# Designing a minibinder for a reverse transcriptase zinc-binding domain protein

The target is a reverse transcriptase zinc-binding domain-containing protein from Peronosporaceae.

Target sequence: MKDQGKGARVFGDAGSAFLTRPRGLWETDYRFAVAGRLNQLDTHSVLKRRRLRAHDKCRFPGCSRSETLAHVLNHCAGTMDAVRTRHDEVLKTIERKISSSTSADGDRVELRVNQTVPSLPGPALRPDLQIYNHTKRTMSVVDLAVEFKEQAADDPRTSSLARIAEIKRTKYDCVKRHLERQGWTVQLSALVYGSLVAVAGGNLAVYTEHLGLLKCDARRLDRQLYVDCIASSRRIWNLHCSMHRARQHPRGSRTASRGSRVTETGGNPSHNGHR

Starting binder: GMTLNEFNEAMLVIFERYFSGELDEDEFNAERAKYQDDFERLSEEYPNLAEIFDQFLYIYGPD

Computed backbone of the complex, before any changes:
């Protein structure tokens, strides 16, 4: 008996694309992502460029970096816990989908998350996900990145997202050779998502060809994870902005002059020296 | 012509009508086509707009 009538393979009135649409609050994510990609979010770098600030130093105390959107969404110490949470939530969603898919097959599948590779000598590599199918003697390394898209050169092979995918795949060549000598068939996989609207390409093929998902399941998952990354990035931006608001009127303010405020409704600058 | 904000809001409405099932794929494409001239003009003014919209179509559009 085929798995008839289950899930996204059921053709309905709205067609197969209706069954693969992402879920969530898409209007807010759309507006945030467009504003971010068009440099319309009020980072200190944007405000300096528009001559609304004298400098573009990041508002997080103790940070010496320019406050670009890339800095806020991927590198700032003040947002880094939320940045790691974005990555880890994406990884959990991938793990759950792979786990549910493989447990329906009856194969003995072992998943390892952010763990070393068993029996590998030398430096302790920690792939985001290792998938061992002991029944078929196949193994997949999956490394995940959520990256800010830099303006690419005209050659697609030099895009920041494509370069990251290649780095992730080649990082684990020694794992592949080691396990192949032990009789495993090994696939090295990279999954790359944008912190904003930034489609890397290639994820769908990884899901279908290396990880064994049905095409409709892979499209649904891939689309949902782009949306989840945008939504998480919006929360990271909001967190970063609230640090400034929370510091507008600190007790014992070091900048008591109200005329020194340039970007807030009467508040003190966010660089008052503590969290 | 349309401002960027007006264009983006019009696209949001078209996507919402597609999500709700009010528009099928052909109707969705026909509705978007009404804004083709605005899209081309705005893409000259905002160089990344075409890429951003193609990527939104991958995420939210028809297969």
């Amino acid at each position: 008996m085929k798995d008839q009538g289950k899930g996204a393979r059921v053709f309905g009135d709205a067609g197969s694309a209706f069954l693969t649409r992402p879920r969530g609050l898409w209007e807010t994510d759309y507006r945030f992502a467009v504003a971010g990609r068009l440099n319309q979010l009020d980072t200190h770098s944007v405000l300096k460029r528009r001559r609304l600030r004298a400098h573009d130093k990041c508002r997080f105390p103790g940070c010496s970096r320019s406050e670009t959107l890339a800095h806020v969404l991927n590198h700032c110490a003040g947002t880094m816990d939320a940045v790691r949470t974005r990555h880890d939530e994406v990884l959990k969603t991938i793990e759950r989908k792979i786990s549910s898919s493989t447990s329906a097959d009856g194969d003995r599948v072992e998943l390892r998350v952010n763990q070393t590779v068993p029996s590998l000598p030398g430096p302790a590599l920690r792939p985001d996900l290792q998938i061992y199918n002991h029944t078929k003697r196949t193994m997949s390394v999956v490394d995940l990145a959520v990256e800010f898209k830099e303006q690419a050169a005209d050659d697609p092979r030099t895009s920041s997202l494509a370069r990251i995918a290649e780095i992730k795949r080649t990082k684990y060549d020694c794992v592949k050779r080691h396990l192949e000598r032990q009789g495993w068939t090994v696939q090295l996989s990279a999954l790359v998502y944008g912190s904003l609207v930034a489609v890397a390409g290639g994820n769908l093929a990884v899901y279908t060809e290396h990880l064994g998902l049905l095409k409709c399941d892979a499209r649904r998952l891939d689309r949902q994870l782009y949306v989840d990354c945008i939504a998480s990035s919006r929360r990271i931006w909001n967190l970063h902005c609230s640090m400034h608001r929370a510091r507008q009127h600190p007790r014992g303010s070091r900048t008591a002059s109200r005329g020194s405020r340039v970007t807030e409704t009467g508040g003190n600058p966010s660089h008052n020296g503590h969290r | 012509g349309m401002t960027l904000n007006e264009f983006n809001e019009a696209m949001l409405v078209i996507f919402e009508r597609y999500f709700s099932g009010e528009l099928d794929e052909d109707e969705f494409n026909a509705e978007r086509a009404k804004y083709q001239d605005d899209f081309e003009r705005l893409s000259e003014e905002y160089p990344n707009l075409a890429e951003i919209f193609d990527q939104f179509l991958y995420i939210y559009g028809p297969d």

All structures and binding outcomes here come from computation, not from experiment.

## The binder's first and third helices

Is the E16D mutant predicted to bind more strongly or more weakly than the starting design, our first reference? Neither. In helix 1, the binder's Glu16 lies against the like-charged target Glu27. Asp16 gains a salt bridge to target Arg23 but keeps that unfavorable neighbor, and the reference stays.

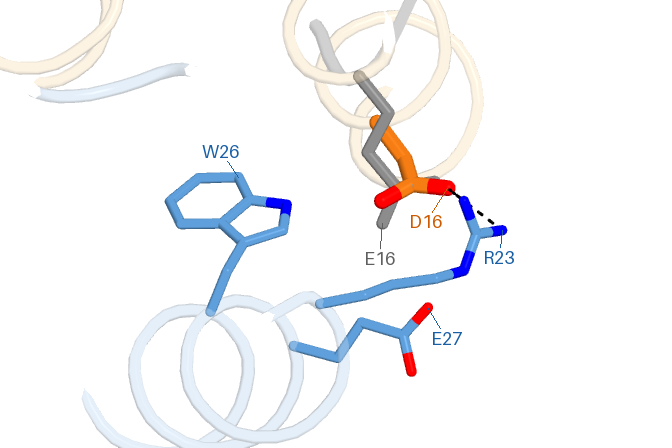
E16D near target Arg23, Trp26 and Glu27, with the old side chain gray, the new one orange and target residues blue. Each close-up shows one of several predicted models, with close polar atoms joined by dashes; the text goes by what most predictions agree on, which may be fewer bonds.

Could L49F+Q55Y, both in helix 3, boost predicted affinity? No, it likely reduces it. Tyr55 reaches target Tyr226 and Ile230 but gives up Gln55's hydrogen bond to target Arg37, while Phe49 loses a faint contact with target Leu38. Either larger ring may be a poor fit.

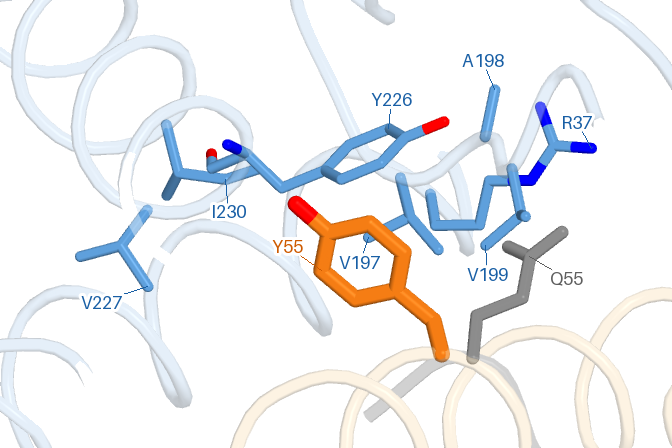
Q55Y among target Arg37, Val197, Ala198, Val199, Tyr226 and Ile230.

Does E16Q strengthen, weaken or preserve binding, by the model's estimate? It strengthens it, and this mutant becomes the reference. Neutral Gln16 only grazes target Leu25 and Glu27. The gain probably comes from removing the repulsion with Glu27, which aspartate left in place.

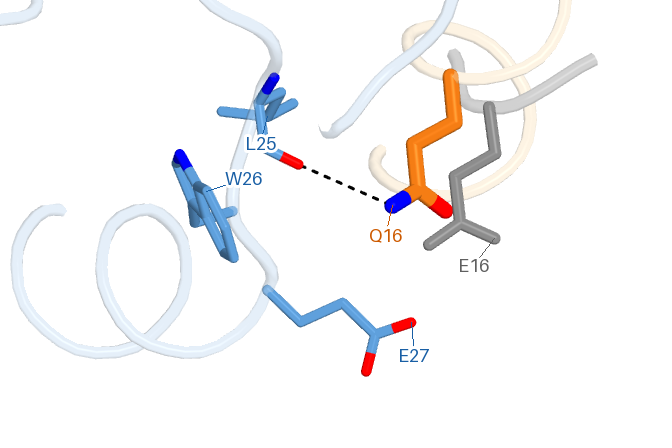
E16Q beside target Leu25, Trp26 and Glu27.

## The binder's C-terminal end

Does D63E impair predicted binding? No, it leaves it intact, and the reference is unchanged. The binder's Asp63 forms salt bridges with target Arg219 and Arg223, whereas the longer Glu63 merely brushes them in a shifted pose. These bridges appear dispensable.

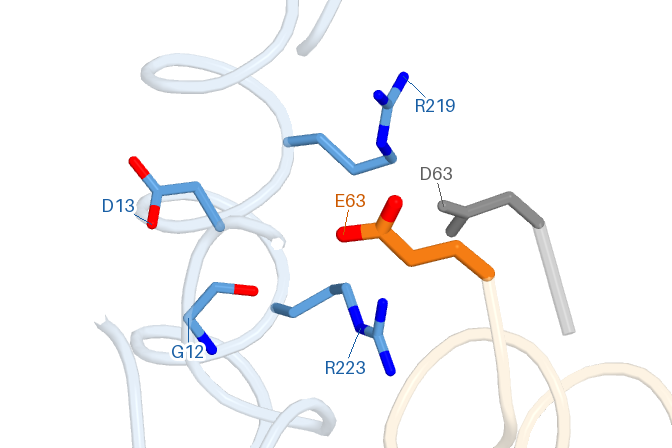
D63E near target Asp13, Arg219 and Arg223.

In what direction, if any, would P62V move computed binding? It stays put, as does the reference. The binder's Pro62 hardly reaches target Arg219, and Val62 has no lasting contact. The pose shifts, but this loop position seems to contribute little.

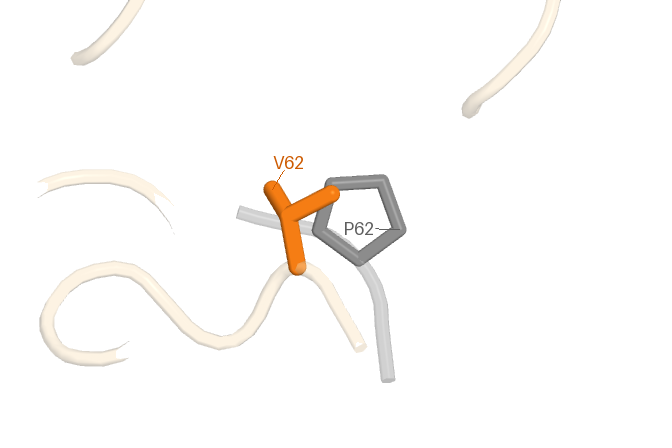
P62V, with no target residue near enough to draw.

Is I59A+D63V expected to make a stronger binder or a weaker one? A much weaker one. Ala59 keeps the backbone hydrogen bond to target Arg223 but loses Ile59's packing against target Tyr226. Val63 trades both salt bridges for contact with target Ala14, and the pose shifts. Since D63E lost those bridges harmlessly, the smaller side chain at 59 is a plausible cause, though removing the charge at 63 could also matter.

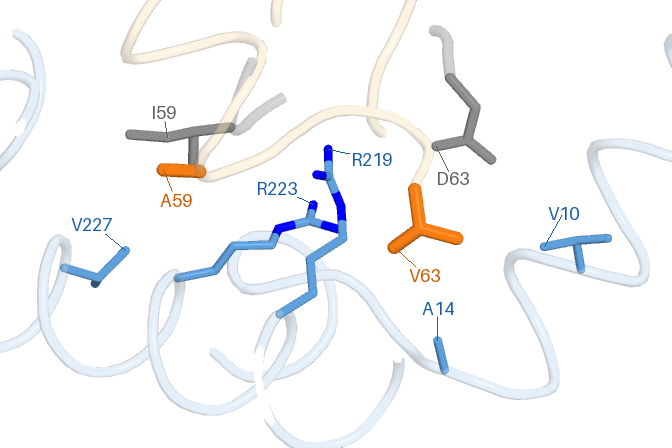
I59A+D63V near target Ala14, Arg219, Arg223 and Val227, with the old binder overlaid on the new pose.

## Helix 1 along target Trp26 to Arg31

Could L12I+F15L raise the modelled affinity? No, it likely stays level, so the pair is not kept. In a shifted pose, Ile12 retains Leu12's contacts with target Glu27 and Tyr30, leaves Leu25, and adds Trp26 and Arg31. Leu15 meets target Tyr30 as Phe15 did, plus Trp26. This aromatic patch seems to accept different hydrophobic shapes.

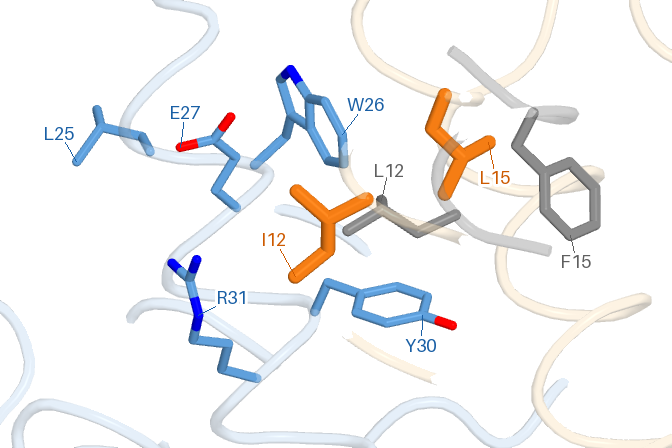
L12I+F15L against target Leu25, Trp26, Glu27, Tyr30 and Arg31.

What is the best estimate for E9L+L49M: is binding strengthened, weakened or preserved? Greatly weakened, by this estimate. Leu9 still touches target Arg31 but cannot form Glu9's salt bridge. Met49, in helix 3, skims target Leu38 just as Leu49 did. The lost charge pair is the likelier explanation, although neither mutation is tested alone.

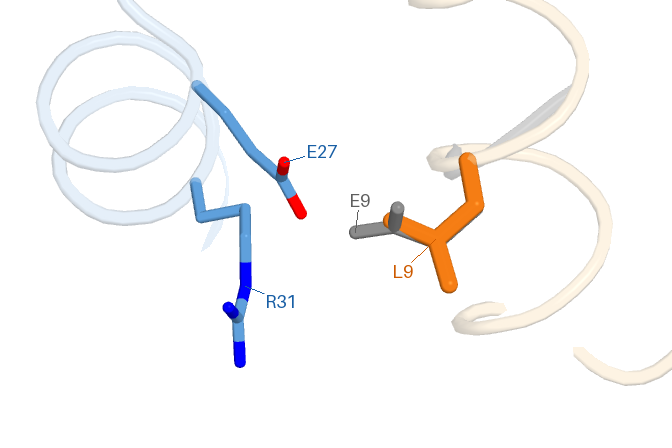
E9L beside target Glu27 and Arg31, with the old binder overlaid on the new pose.

## Around target Arg37 and Leu38

Is Y46L predicted to impair binding? No, binding holds, and the reference stands. The binder's Tyr46, in the loop before helix 3, only brushes target Leu38 and Gln40. Leu46 makes no regular contact, so little appears to be lost.

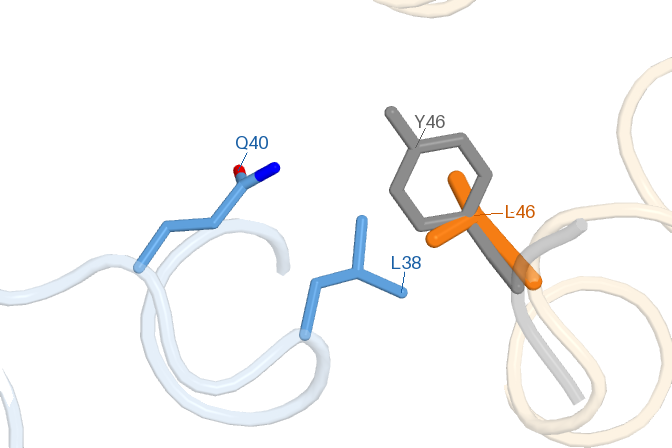
Y46L near target Leu38 and Gln40.

Which way, if any, does E51M move predicted binding? Neither way, so it is not adopted. The binder's Glu51 forms salt bridges with target Arg37 and Lys149, while Met51 just grazes Arg37. The binder's Gln55 meanwhile swaps its hydrogen bond to Arg37 for bonds to the backbone of target Ala198 and Val199, which may compensate.

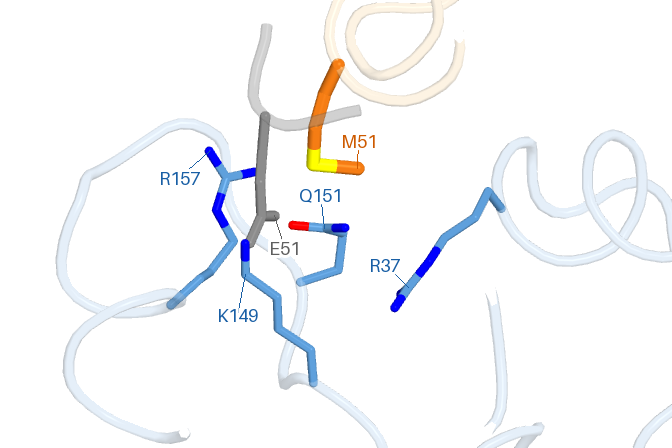
E51M near target Arg37, Lys149 and Gln151.

Does the model rate N48Q as stronger or weaker than the reference? It rates them alike, and the reference stays. Asn48 and Gln48 both hydrogen-bond from helix 3 to target Gln151, so the longer amide appears to do the same job.

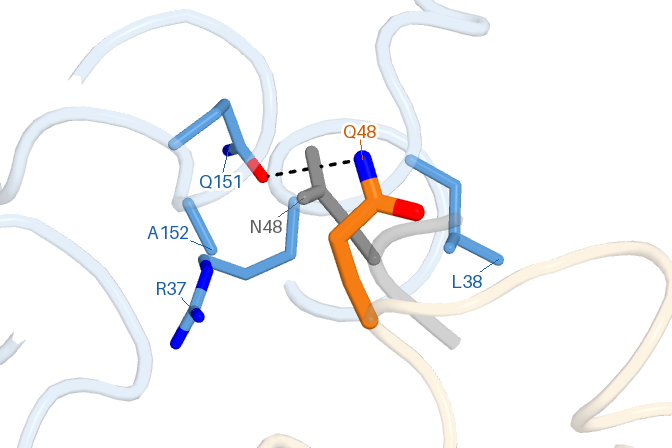
N48Q near target Arg37, Leu38 and Gln151.

## Around target Tyr30 and Val197

Could M11P improve predicted binding? No, it likely reduces it. Both Met11 and Pro11 make only faint contact with target Tyr30, but the binder's Phe19 loses its packing against target Arg21 and Pro22. Proline lacks the backbone NH that a helix needs, so it may distort helix 1.

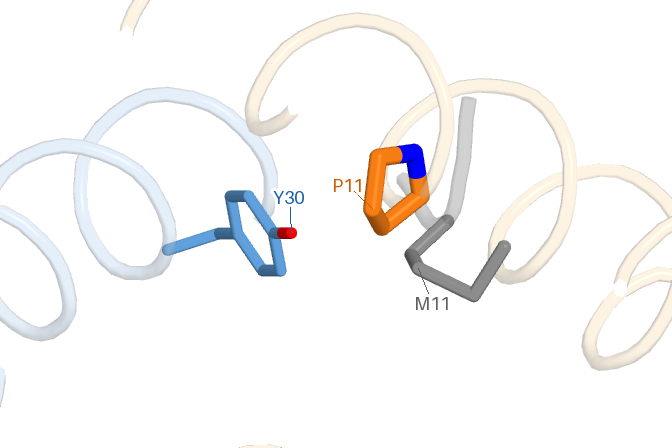
M11P beside target Tyr30.

Would Q55N+F56L strengthen, weaken or preserve computed binding? It strengthens it, giving a new reference. Asn55 still lies against target Val197, Ala198 and Val199, but hydrogen-bonds to the Val197 backbone instead of to Arg37. Leu56 keeps Phe56's contacts with target Tyr30 and Val197, though not Val34, and the binder's Ile59 gains target Val199. The smaller pair may seat helix 3 better, but the credit cannot be divided.

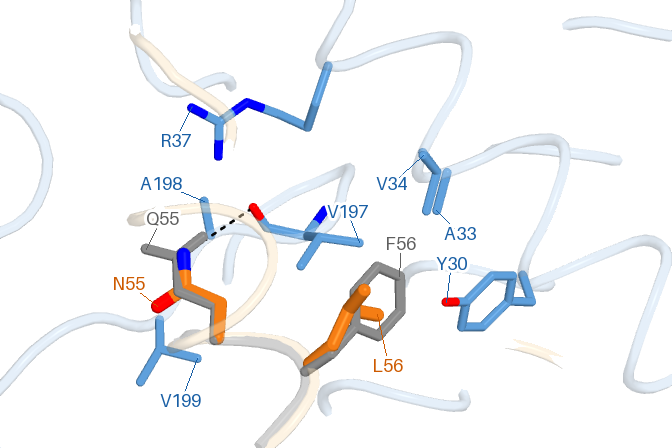
Q55N+F56L among target Tyr30, Val34, Arg37, Val197, Ala198 and Val199.

Does N8A+F53M harm the expected binding? No, it stays about the same, and the reference is retained. In helix 1, Asn8's light contacts with target Tyr30, Val34 and Leu38 give way to a backbone hydrogen bond from Ala8 to Tyr30. In helix 3, Met53 skims Tyr30 as Phe53 did. Both side chains look peripheral.

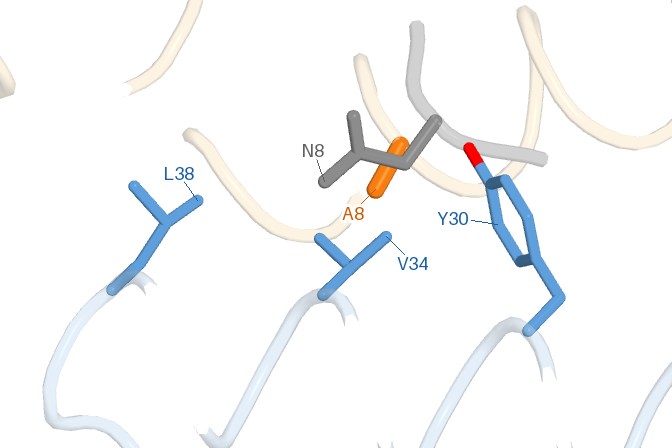
N8A near target Tyr30, Val34 and Leu38.

In what direction, if any, would M11Q shift predicted affinity? Upward, and this mutant becomes the reference. Gln11 has no more contact with target Tyr30 than Met11 had, although the binder's Tyr60 now packs against that ring. Glutamine, unlike proline, suits a helix, but the contacts at position 11 do not explain the gain.

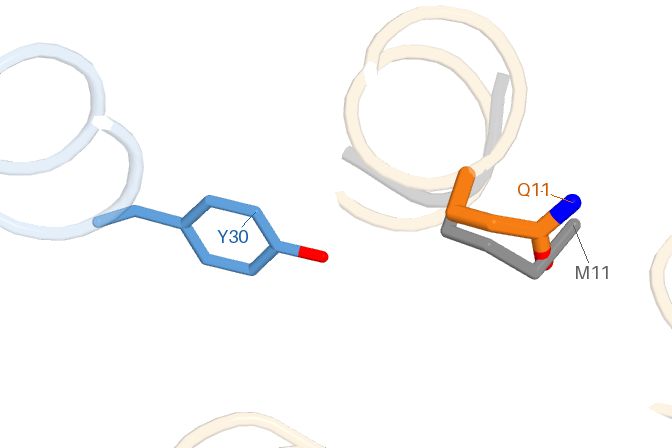
M11Q beside target Tyr30.

## Helix 3 near target Arg37 and Lys149

Is the E51D mutant modelled as a stronger binder or a weaker one? Neither, so the reference keeps Glu51. Although shorter, Asp51 preserves both salt bridges to target Arg37 and Lys149.

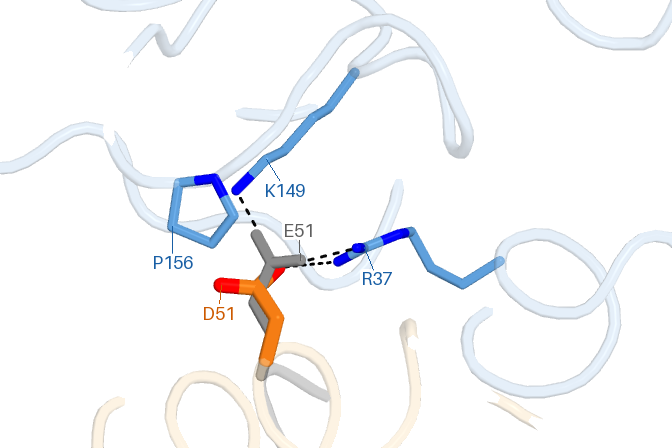
E51D facing target Arg37 and Lys149.

Could E51N boost the computed affinity? No, it likely stays level, and the reference stands. Asn51 replaces the salt bridges with a hydrogen bond to target Arg37, and the pose shifts. With methionine also tolerated, a charge here seems optional.

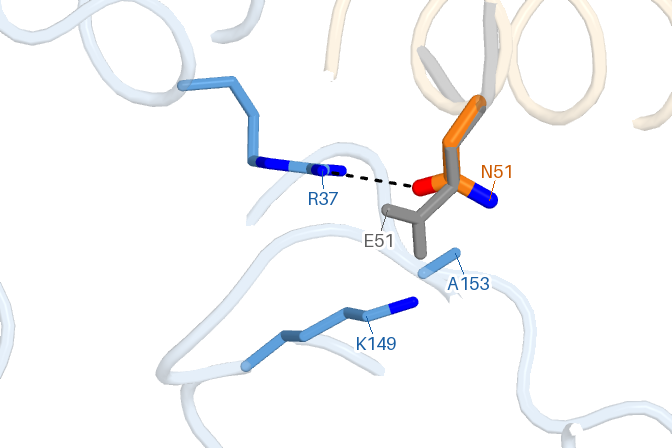
E51N facing target Arg37 and Lys149.

By the model's estimate, does F15Y+N55H strengthen, weaken or preserve binding? It weakens it. Tyr15 loses Phe15's packing on target Tyr30. His55 keeps Asn55's contacts with target Val197 to Val199 and hydrogen-bonds to the Val199 backbone, but the pose shifts, and the binder's Leu56 and Tyr60 leave target Val34 and Tyr30, respectively. The added hydroxyl at 15, the ring at 55, or both may be responsible.

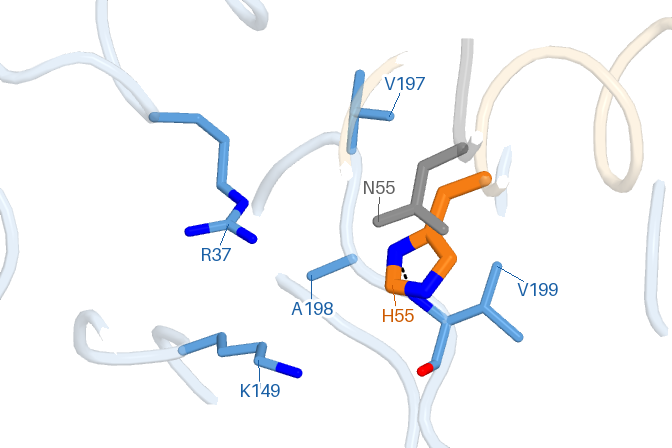
N55H near target Arg37, Val197, Ala198 and Val199.

## What the target wants from a binder

The best design carries M11Q+E16Q+Q55N+F56L. It is predicted to bind far better than the starting design, with a confidently modelled interface.

Its sequence is: GMTLNEFNEAQLVIFQRYFSGELDEDEFNAERAKYQDDFERLSEEYPNLAEIFDNLLYIYGPD

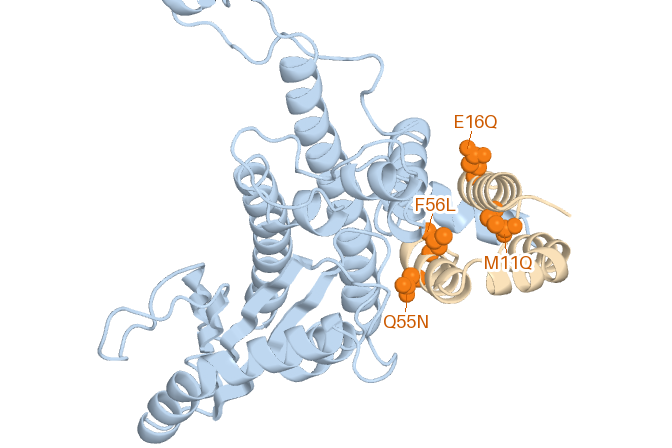
The final complex, with the target pale blue, the binder pale orange and the mutated side chains as orange spheres.

The predictions favor a hydrophobic face built from both helices. In helix 1, the binder's Leu12, Phe15 and Phe19 cover the patch around target Trp26 and Tyr30. In helix 3, Ile52 meets target Arg37 and Leu38, Leu56 meets Tyr30, Val34 and Val197, and Ile59 meets Val197, Val199 and Tyr226. The binder's Tyr58 hydrogen-bonds to target Asp222, and its Tyr60 packs against Trp26, Tyr30, Val227 and Ile230. Phe19, Ile52, Tyr58 and Tyr60 are never mutated, so their roles rest on the modelled contacts alone.

Among the binder's polar positions, the predictions favor a neutral amide at 16 beside target Glu27, glutamine at 11, a compact asparagine at 55 paired with leucine at 56, and probably an acid at 9 facing target Arg31. Positions 46, 48, 51 and 62 tolerate the changes tried, and the salt bridges from 51 and 63 seem optional.

They disfavor an acid at 16 and proline at 11. On the less certain evidence of double mutants, they also argue against a ring at 55, tyrosine at 15, replacing Leu49, and shrinking Ile59 while removing the charge at 63.